The target is a transcriptional regulator from Oscillochloridaceae, and the sequence used here may be only one domain of it.

Target: MQKTRLKLVTIITEAILEDRMVRELKQLGVRGYTVTGEVRGEGTRGLPTVDFDGQSVRIETLVGHELADQIMAYVAENYFADYAVIVYSLDAEVLRSEKYL

Starting antibody, heavy-chain and light-chain variable domains, each numbered sequentially from its first residue: VH: EVQLVESGGALVQPGRSLRLSCAASGFTFSESAMHWVRQAPGKGLEWVSGITSKSRYRGYADSVKGRFTISRDNAKNSLYLQVNSLRAEDTALYYCVKARDGFDPDVDEDHNISYWGQGTLVTVSS VL: DIVMTQFPLSLPVTPGEPASISCRSSQSLPQVFGNNLVDWYLQKPGQSPQLLIYLGSNRYSGVPDRFSGSGSGTDFTLKISRVEAEDVGVYYCMQSYVLLTFGQGTRLEIK

Predicted complex (target, then binder):
Amino acid sequence: MQKTRLKLVTIITEAILEDRMVRELKQLGVRGYTVTGEVRGEGTRGLPTVDFDGQSVRIETLVGHELADQIMAYVAENYFADYAVIVYSLDAEVLRSEKYL
Amino acid sequence: EVQLVESGGALVQPGRSLRLSCAASGFTFSESAMHWVRQAPGKGLEWVSGITSKSRYRGYADSVKGRFTISRDNAKNSLYLQVNSLRAEDTALYYCVKARDGFDPDVDEDHNISYWGQGTLVTVSS
Amino acid sequence: DIVMTQFPLSLPVTPGEPASISCRSSQSLPQVFGNNLVDWYLQKPGQSPQLLIYLGSNRYSGVPDRFSGSGSGTDFTLKISRVEAEDVGVYYCMQSYVLLTFGQGTRLEIK
């Protein structure tokens, strides 16, 4: 049984940004992703992290380490100043890695 | 090729309701955000409403909020706008608009542009 | 909402002369992969809007090279190097960064 180490990158953002974020991820080289709707939460500074006029969404993708770093840098550079967006990565192991690379 | 065909515009009295429809083809409708844009006679273009591909976000211009409802049926490749409590200022040609699919002008041009239908006319007259 | 403000609103031009139309957004518009999410449309009399420039500076197929788009941040410009009679109409900028918003339109006329 062959295991491959990847990163699970998670982005939590406003639903208004869902389609643009997905297309940006695809253009960065993401091959597959999952979106979970109706995500709720509150930021550590006492303000909602998202949800000013609508729902929040969680976008998840399994990618290699280099692409994970690129996604996190991209989100930080383009979203952190103007939006309540959360991005993080976790180590993951997968069996059929060809679907994700 | 992308095609957007609007229908449902009519001449109606103030206070009445209409349902505008847009039949879409030539692209993966369920992956695209969609918008309604209107133009009153002799006036500029005005965004009316938008909806994300999975309907998780629906937005409205202040002038129509509370009166108009955007929806979509991804199984039927159709976009809708329920327009209630119509006023004279809602008289306009209503366009269905598909959002772009990409951000790379060095590749296929067709994915980097928005597409517009020909519009359906709503006239509100007493 | 992102407000787009166009100026001038009326632009009389002598044929063969250059023209410049400005569009200012109420907030800075970040670039996406180096592209401004601002498009320019021309609406000729009696017609639907026609795309001229997409993603900030890219001419749509069939648009003459006398048209160019530029800008960044809050300031965006459409230039016509030599105005021709067929260029008459109303020009709109549109941002597509968050939803869609249009400028008020600039009426270009031959004087």

Every structure and every ranking below comes from computation; nobody has measured whether any of these antibodies binds.

What happens if heavy-chain R100→Y, in CDR-H3, is combined with light-chain F33→W, in CDR-L1? The design ranks worse than the starting antibody, which remains the baseline. In the baseline, light-chain F33 packs against the target's E24, Q27, L28 and Y74; W33 keeps only Q27 and L28. Heavy-chain position 100 makes just a slight contact either way, with R23 before and R20 after. Nearby, heavy-chain F103 loses its packing on R20, R23 and E24, and heavy-chain D101 ends up close to the target's D19, another negative charge. The bulkier W may fit this site less well than F, but the pair leaves the blame unassigned.

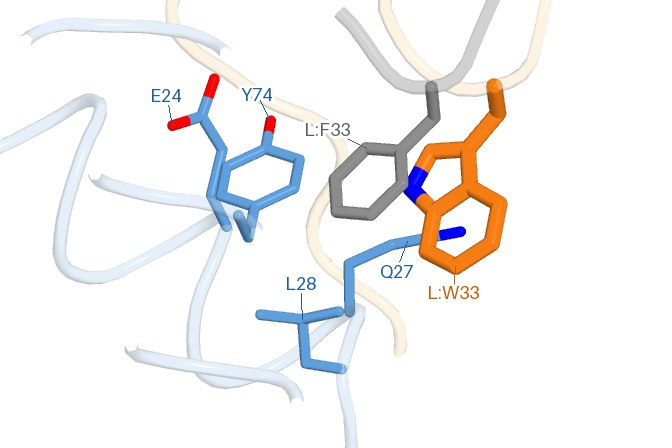
Light-chain F33→W near the target's E24, Q27, L28 and Y74, with the old side chain in gray, the new one in orange and the target's residues in blue. Here and below, any dashes link polar atoms that lie close in one sampled model; the text follows the consensus of the predictions, so the two can differ.

Can heavy-chain F103→H, in CDR-H3, work alongside light-chain L99→I, in CDR-L3? Predicted binding is reduced, and the baseline stays as it was. F103 packs on the target's R20, R23 and E24, while its backbone hydrogen-bonds to Q27. H103 retains only a light touch on R23. Light-chain L99 packs on I16, and I99 makes a weaker contact there. A smaller, more polar ring probably replaces F's packing poorly, though the two mutations are not separated.

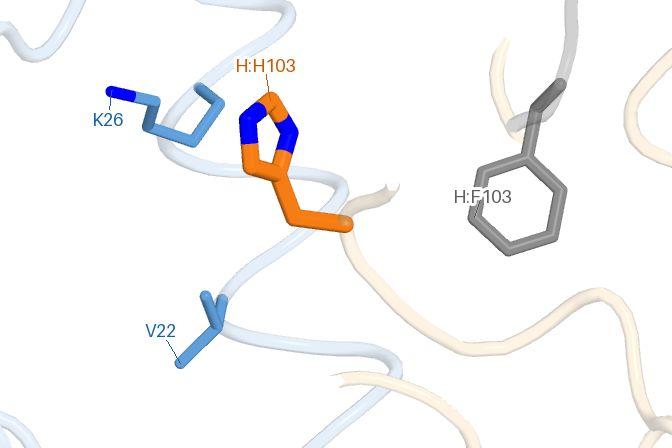
Heavy-chain F103→H, with the old binder laid onto the new pose and the target's V22 and K26 drawn.

How does the interface respond to heavy-chain E31→Q, in CDR-H1, plus heavy-chain S53→R, in CDR-H2? This design ranks far worse, so neither mutation is kept. In the baseline, E31 forms a salt bridge with the target's K26 and its backbone hydrogen-bonds to R23. S53 reaches D19 through both its backbone and its side chain. With Q31 and R53, the model no longer settles on a reliable way of docking, so there are no new contacts to compare. Q is neutral and cannot replace the salt bridge to K26, which may be part of the problem; how much R53 adds is unknown.

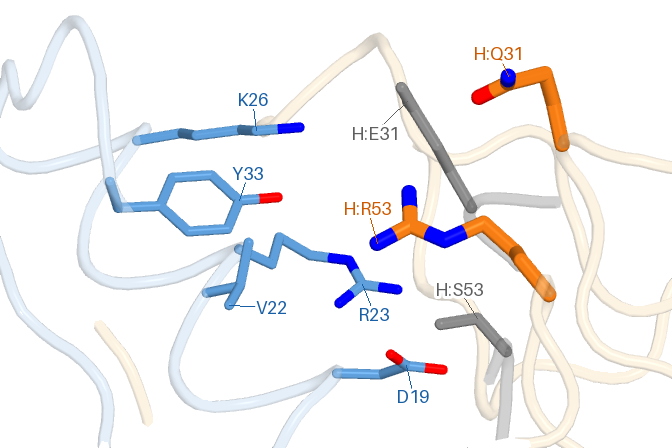
Heavy-chain E31→Q and S53→R, with the target's D19, V22, R23, K26 and Y33.

What does light-chain L99→P do on its own in CDR-L3? It is predicted to weaken binding severely, and L99 stays in the baseline. L99 packs on the target's I16, one nonpolar side chain against another. With P99, the predicted complex loses its definition and no dependable contact remains. Because P restricts the backbone, it may disturb the shape of the loop as well as remove L's side chain.

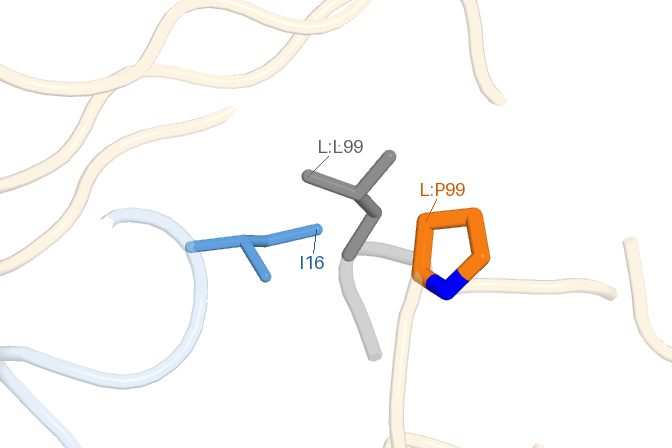
Light-chain L99→P beside the target's I16.

Does the interface accept heavy-chain Y57→R, in CDR-H2, together with light-chain Y97→S, in CDR-L3? The predicted effect is strongly negative, and the baseline is unchanged. Heavy-chain Y57 packs on the target's A15 and I16. Light-chain Y97 packs on R20 and Y83, and its backbone hydrogen-bonds to R20. Once both are replaced, the prediction offers no trustworthy placement of the antibody. A charged R is a poor match for the nonpolar A15 and I16, and S lacks an aromatic ring, so either change could plausibly do harm.

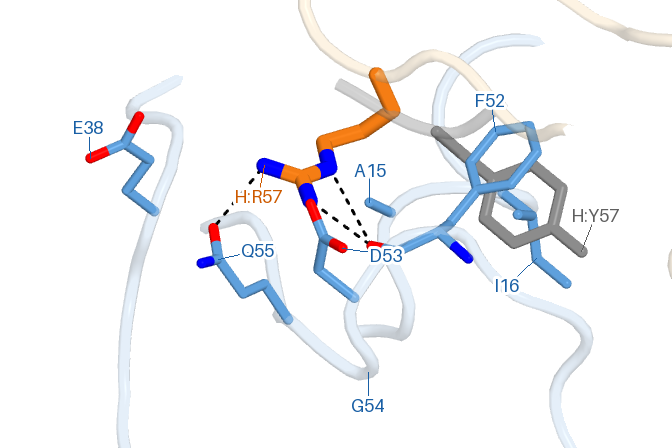
Heavy-chain Y57→R, with the target's A15, I16, E38, F52, D53, G54 and Q55.

Is a neutral side chain enough at heavy-chain position 56, in CDR-H2, where the mutation is R56→Q? Predicted binding is greatly reduced, and R56 stays. In the baseline, R56 forms a salt bridge with the target's E18 and packs on E18 and G37. The Q56 version has no binding arrangement the model is sure of. Only this residue changes, so the drop belongs to it. The likely reason is charge: Q is polar but cannot pair with E18 as a positive R does.

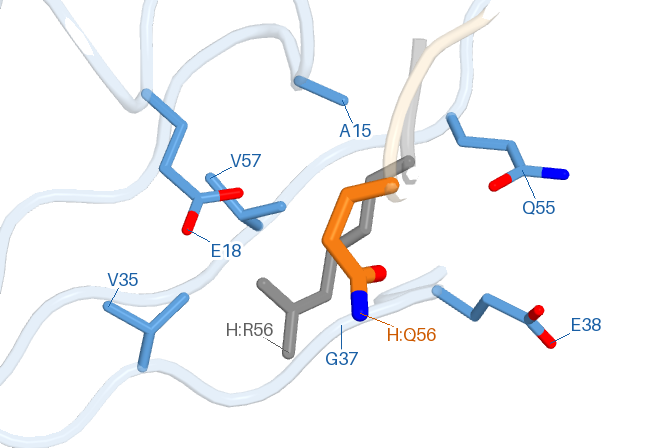
Heavy-chain R56→Q, with the target's A15, E18, V35, G37, E38, Q55 and V57.

What does a larger nonpolar side chain do in CDR-H1, with heavy-chain A33→L? The design ranks better, and L33 joins the baseline. The contacts give little away: A33 only grazes the target's D19, and at first sight so does L33. L does have more nonpolar surface than A, which may help, but the listed contacts do not explain the gain.

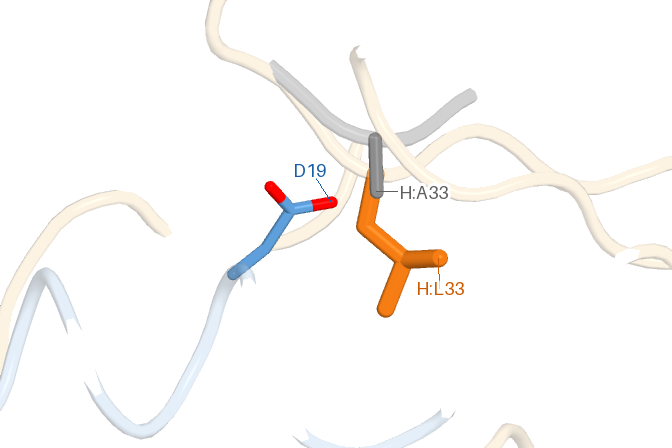
Heavy-chain A33→L next to the target's D19.

Next, what comes of pairing heavy-chain S114→I, in CDR-H3, with light-chain V98→L, in CDR-L3? Predicted binding is improved, and both mutations are carried forward. Position 114 has no steady contact with the target before or after. V98 packs on I16 and Y83, whereas L98 packs on I16 alone, and heavy-chain F103 also gives up its packing on R23. Contacts are lost rather than gained, so they do not account for the better ranking, nor do they show which mutation matters.

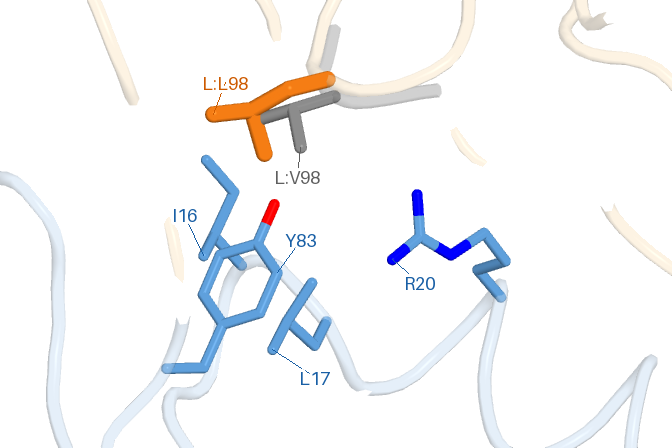
Light-chain V98→L, with the target's I16, L17, R20 and Y83.

Does heavy-chain R58→H, in CDR-H2, change the picture? Predicted binding is essentially unchanged, and the baseline keeps R58. That residue only brushes the target's F52 and D53, and H58 has no steady contact at all. Neighboring heavy-chain Y57 also stops packing on D53. The simplest inference is that such slight contacts contribute little, which sets R58 apart from R56 two positions earlier.

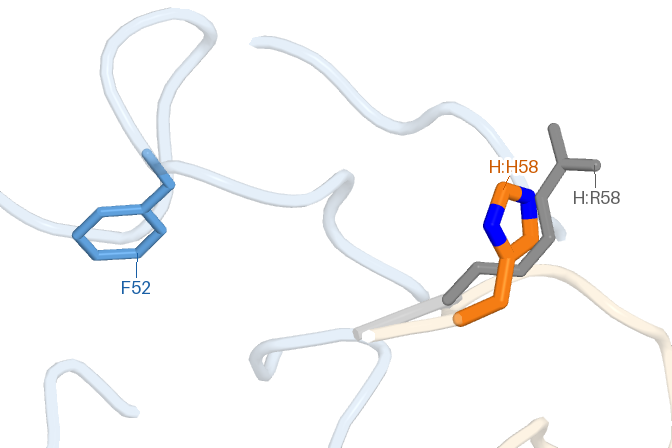
Heavy-chain R58→H near the target's F52.

What if two CDR-L1 side chains are trimmed at once, with light-chain P30→G and V32→A? The pair is predicted to strengthen binding, and both mutations enter the baseline. P30 makes a slight contact with the target's D82, which G30 gives up. V32 packs on E24, while A32 only lightly meets E24 and Y74. Elsewhere, light-chain Y97 gains a hydrogen bond to D82. That new polar contact may outweigh the small losses, but the separate effects of G30 and A32 are not known.

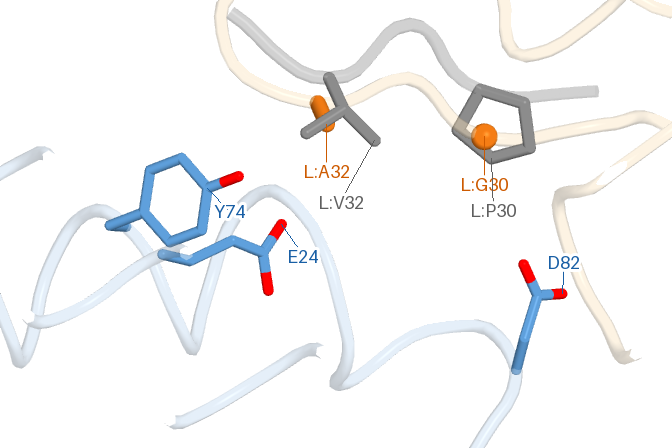
Light-chain P30→G and V32→A, with the target's E24, Y74 and D82.

Can heavy-chain Y57→F, in CDR-H2, be combined with light-chain N35→Y, in CDR-L1? The design ranks about level with the baseline, which therefore stays put. F57 still packs on the target's A15 and I16 and adds F52, while heavy-chain R56 gains packing on Q55. Light-chain position 35 has no steady target contact with either residue. The extra packing brings no predicted benefit, and the contacts do not say why.

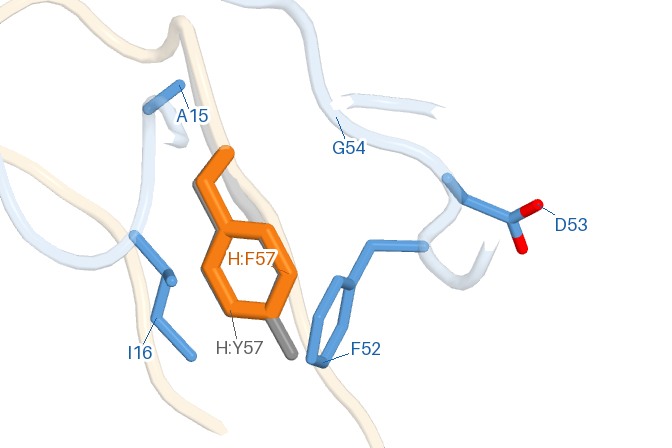
Heavy-chain Y57→F from the paired design, with the target's A15, I16, F52, D53 and G54.

And what does heavy-chain Y57→F do alone? Again there is no clear predicted change, and Y57 remains in the baseline. F57 packs on the target's A15, I16 and F52, as it does in the paired design. Y and F share an aromatic ring and differ by one hydroxyl, so the ring seems to be what matters here and the hydroxyl dispensable.

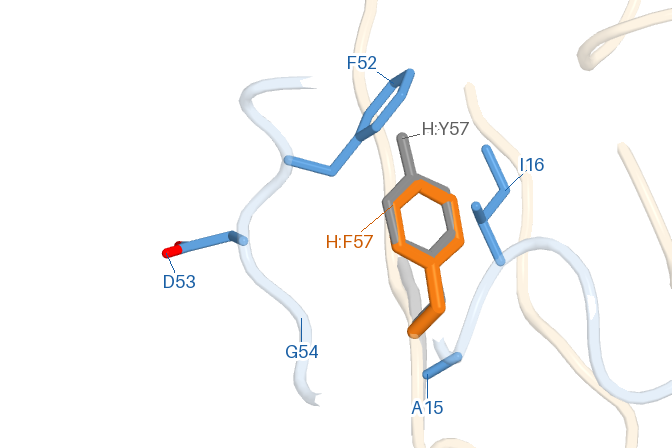
Heavy-chain Y57→F as a single mutation, with the target's A15, I16, F52, D53 and G54.

What about adding a hydroxyl in CDR-L1, with light-chain F33→Y? The design ranks far worse, and F33 stays. F33 packs on the target's E24, Q27, L28 and Y74, but Y33 keeps only Y74. The disruption spreads: heavy-chain E31 loses its backbone bond to R23, D101 its salt bridge with R23, and F103 its backbone bond to Q27. A new backbone bond from light-chain A32 to N78 does not make up for this. Since this mutation stands alone, the loss is its own; the added polar group probably suits F33's place poorly.

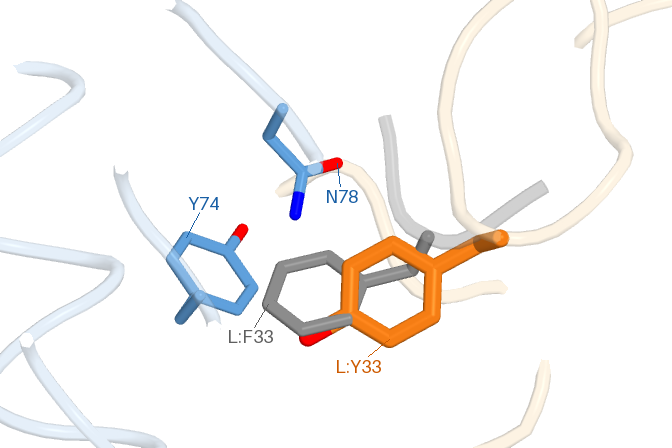
Light-chain F33→Y, with the old binder laid onto the new pose and the target's Y74 and N78 drawn.

Do heavy-chain Y57→N, in CDR-H2, and light-chain Y97→H, in CDR-L3, suit the target together? The predicted effect is sharply negative, and both Y residues are retained. N57 still packs on the target's A15 and picks up F52, but loses I16. Light-chain H97 keeps a backbone bond to R20 and packing on D82 and Y83, and bonds to Y83 instead of D82. It no longer packs on R20, and neighboring L98 no longer packs on I16. N57's lack of an aromatic ring may contribute, but so many contacts survive that they only partly explain so large a drop.

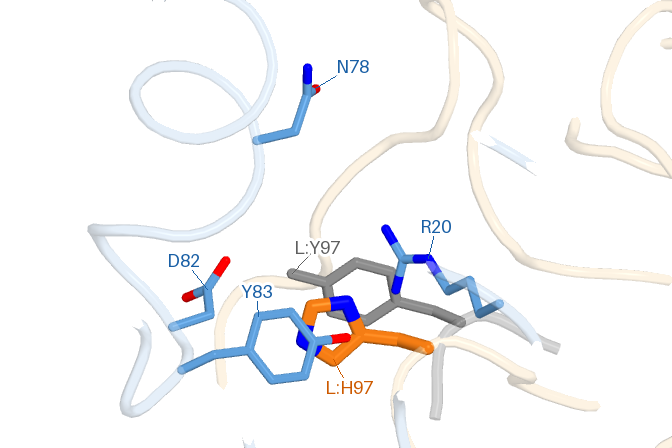
Light-chain Y97→H, with the target's R20, N78, D82 and Y83.

Finally, can nonpolar side chains serve at both heavy-chain S53→I, in CDR-H2, and light-chain Y97→M, in CDR-L3? This design ranks far worse, and the baseline stands. I53 keeps the backbone bond to the target's D19 and packs on it, but loses the side-chain hydrogen bond. M97 packs only on Y83, giving up its contacts with R20 and D82. Neither I nor M has a side chain that can hydrogen-bond as S and Y do, a likely handicap beside D19 and D82, though the shares cannot be divided.

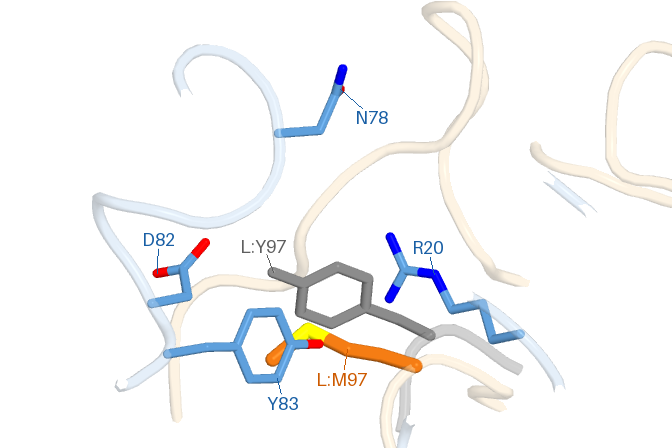
Light-chain Y97→M, with the target's R20, N78, D82 and Y83.

The best design overall is thus the baseline reached with light-chain G30 and A32. It also carries heavy-chain L33 and I114 and light-chain L98, and it ranks far better than the starting antibody, with a confidently predicted interface.

Final antibody, heavy chain and light chain: VH: EVQLVESGGALVQPGRSLRLSCAASGFTFSESLMHWVRQAPGKGLEWVSGITSKSRYRGYADSVKGRFTISRDNAKNSLYLQVNSLRAEDTALYYCVKARDGFDPDVDEDHNIIYWGQGTLVTVSS VL: DIVMTQFPLSLPVTPGEPASISCRSSQSLGQAFGNNLVDWYLQKPGQSPQLLIYLGSNRYSGVPDRFSGSGSGTDFTLKISRVEAEDVGVYYCMQSYLLLTFGQGTRLEIK

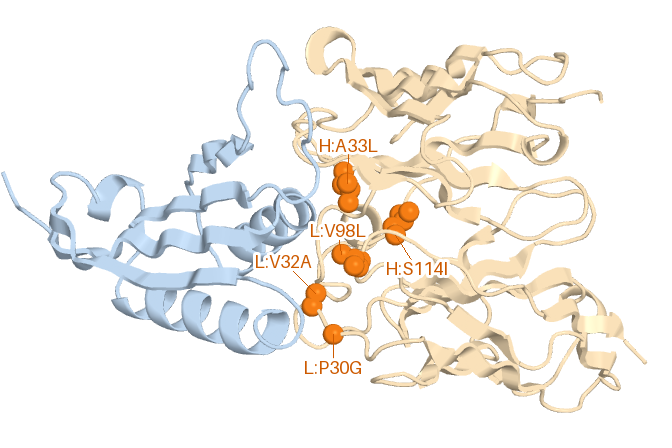
The whole final complex, with the target in pale blue, the binder in pale orange and the side chains that differ from the start as orange spheres.

What do the predictions favor against this target? The clearest demands come from mutations made alone. Heavy-chain position 56 needs a positive R to pair with the target's E18; neutral Q fails. Light-chain position 33 wants F against E24, Q27, L28 and Y74: Y is far worse, and W also loses ground, though in a pair. Light-chain position 99 should avoid P, and L is the safest choice beside I16. Heavy-chain position 57 tolerates Y or F against A15 and I16, while R and N appear only in losing pairs.

Other lessons are less certain because mutations came together. Light-chain Y97, which contacts R20, D82 and Y83, is best left alone: S, H and M all appear in designs that rank far worse, each beside a second mutation. The same caution protects heavy-chain E31, facing K26; S53, facing D19; and F103, packing on R20 and E24.

Improvement comes from quieter positions. Heavy-chain L33 helps by itself. Light-chain L98 with heavy-chain I114, and light-chain G30 with A32, help as pairs. Overall, the predictions favor keeping the charge pairs and the well-packed aromatic residues, and looking for gains where the starting side chain does little at the interface.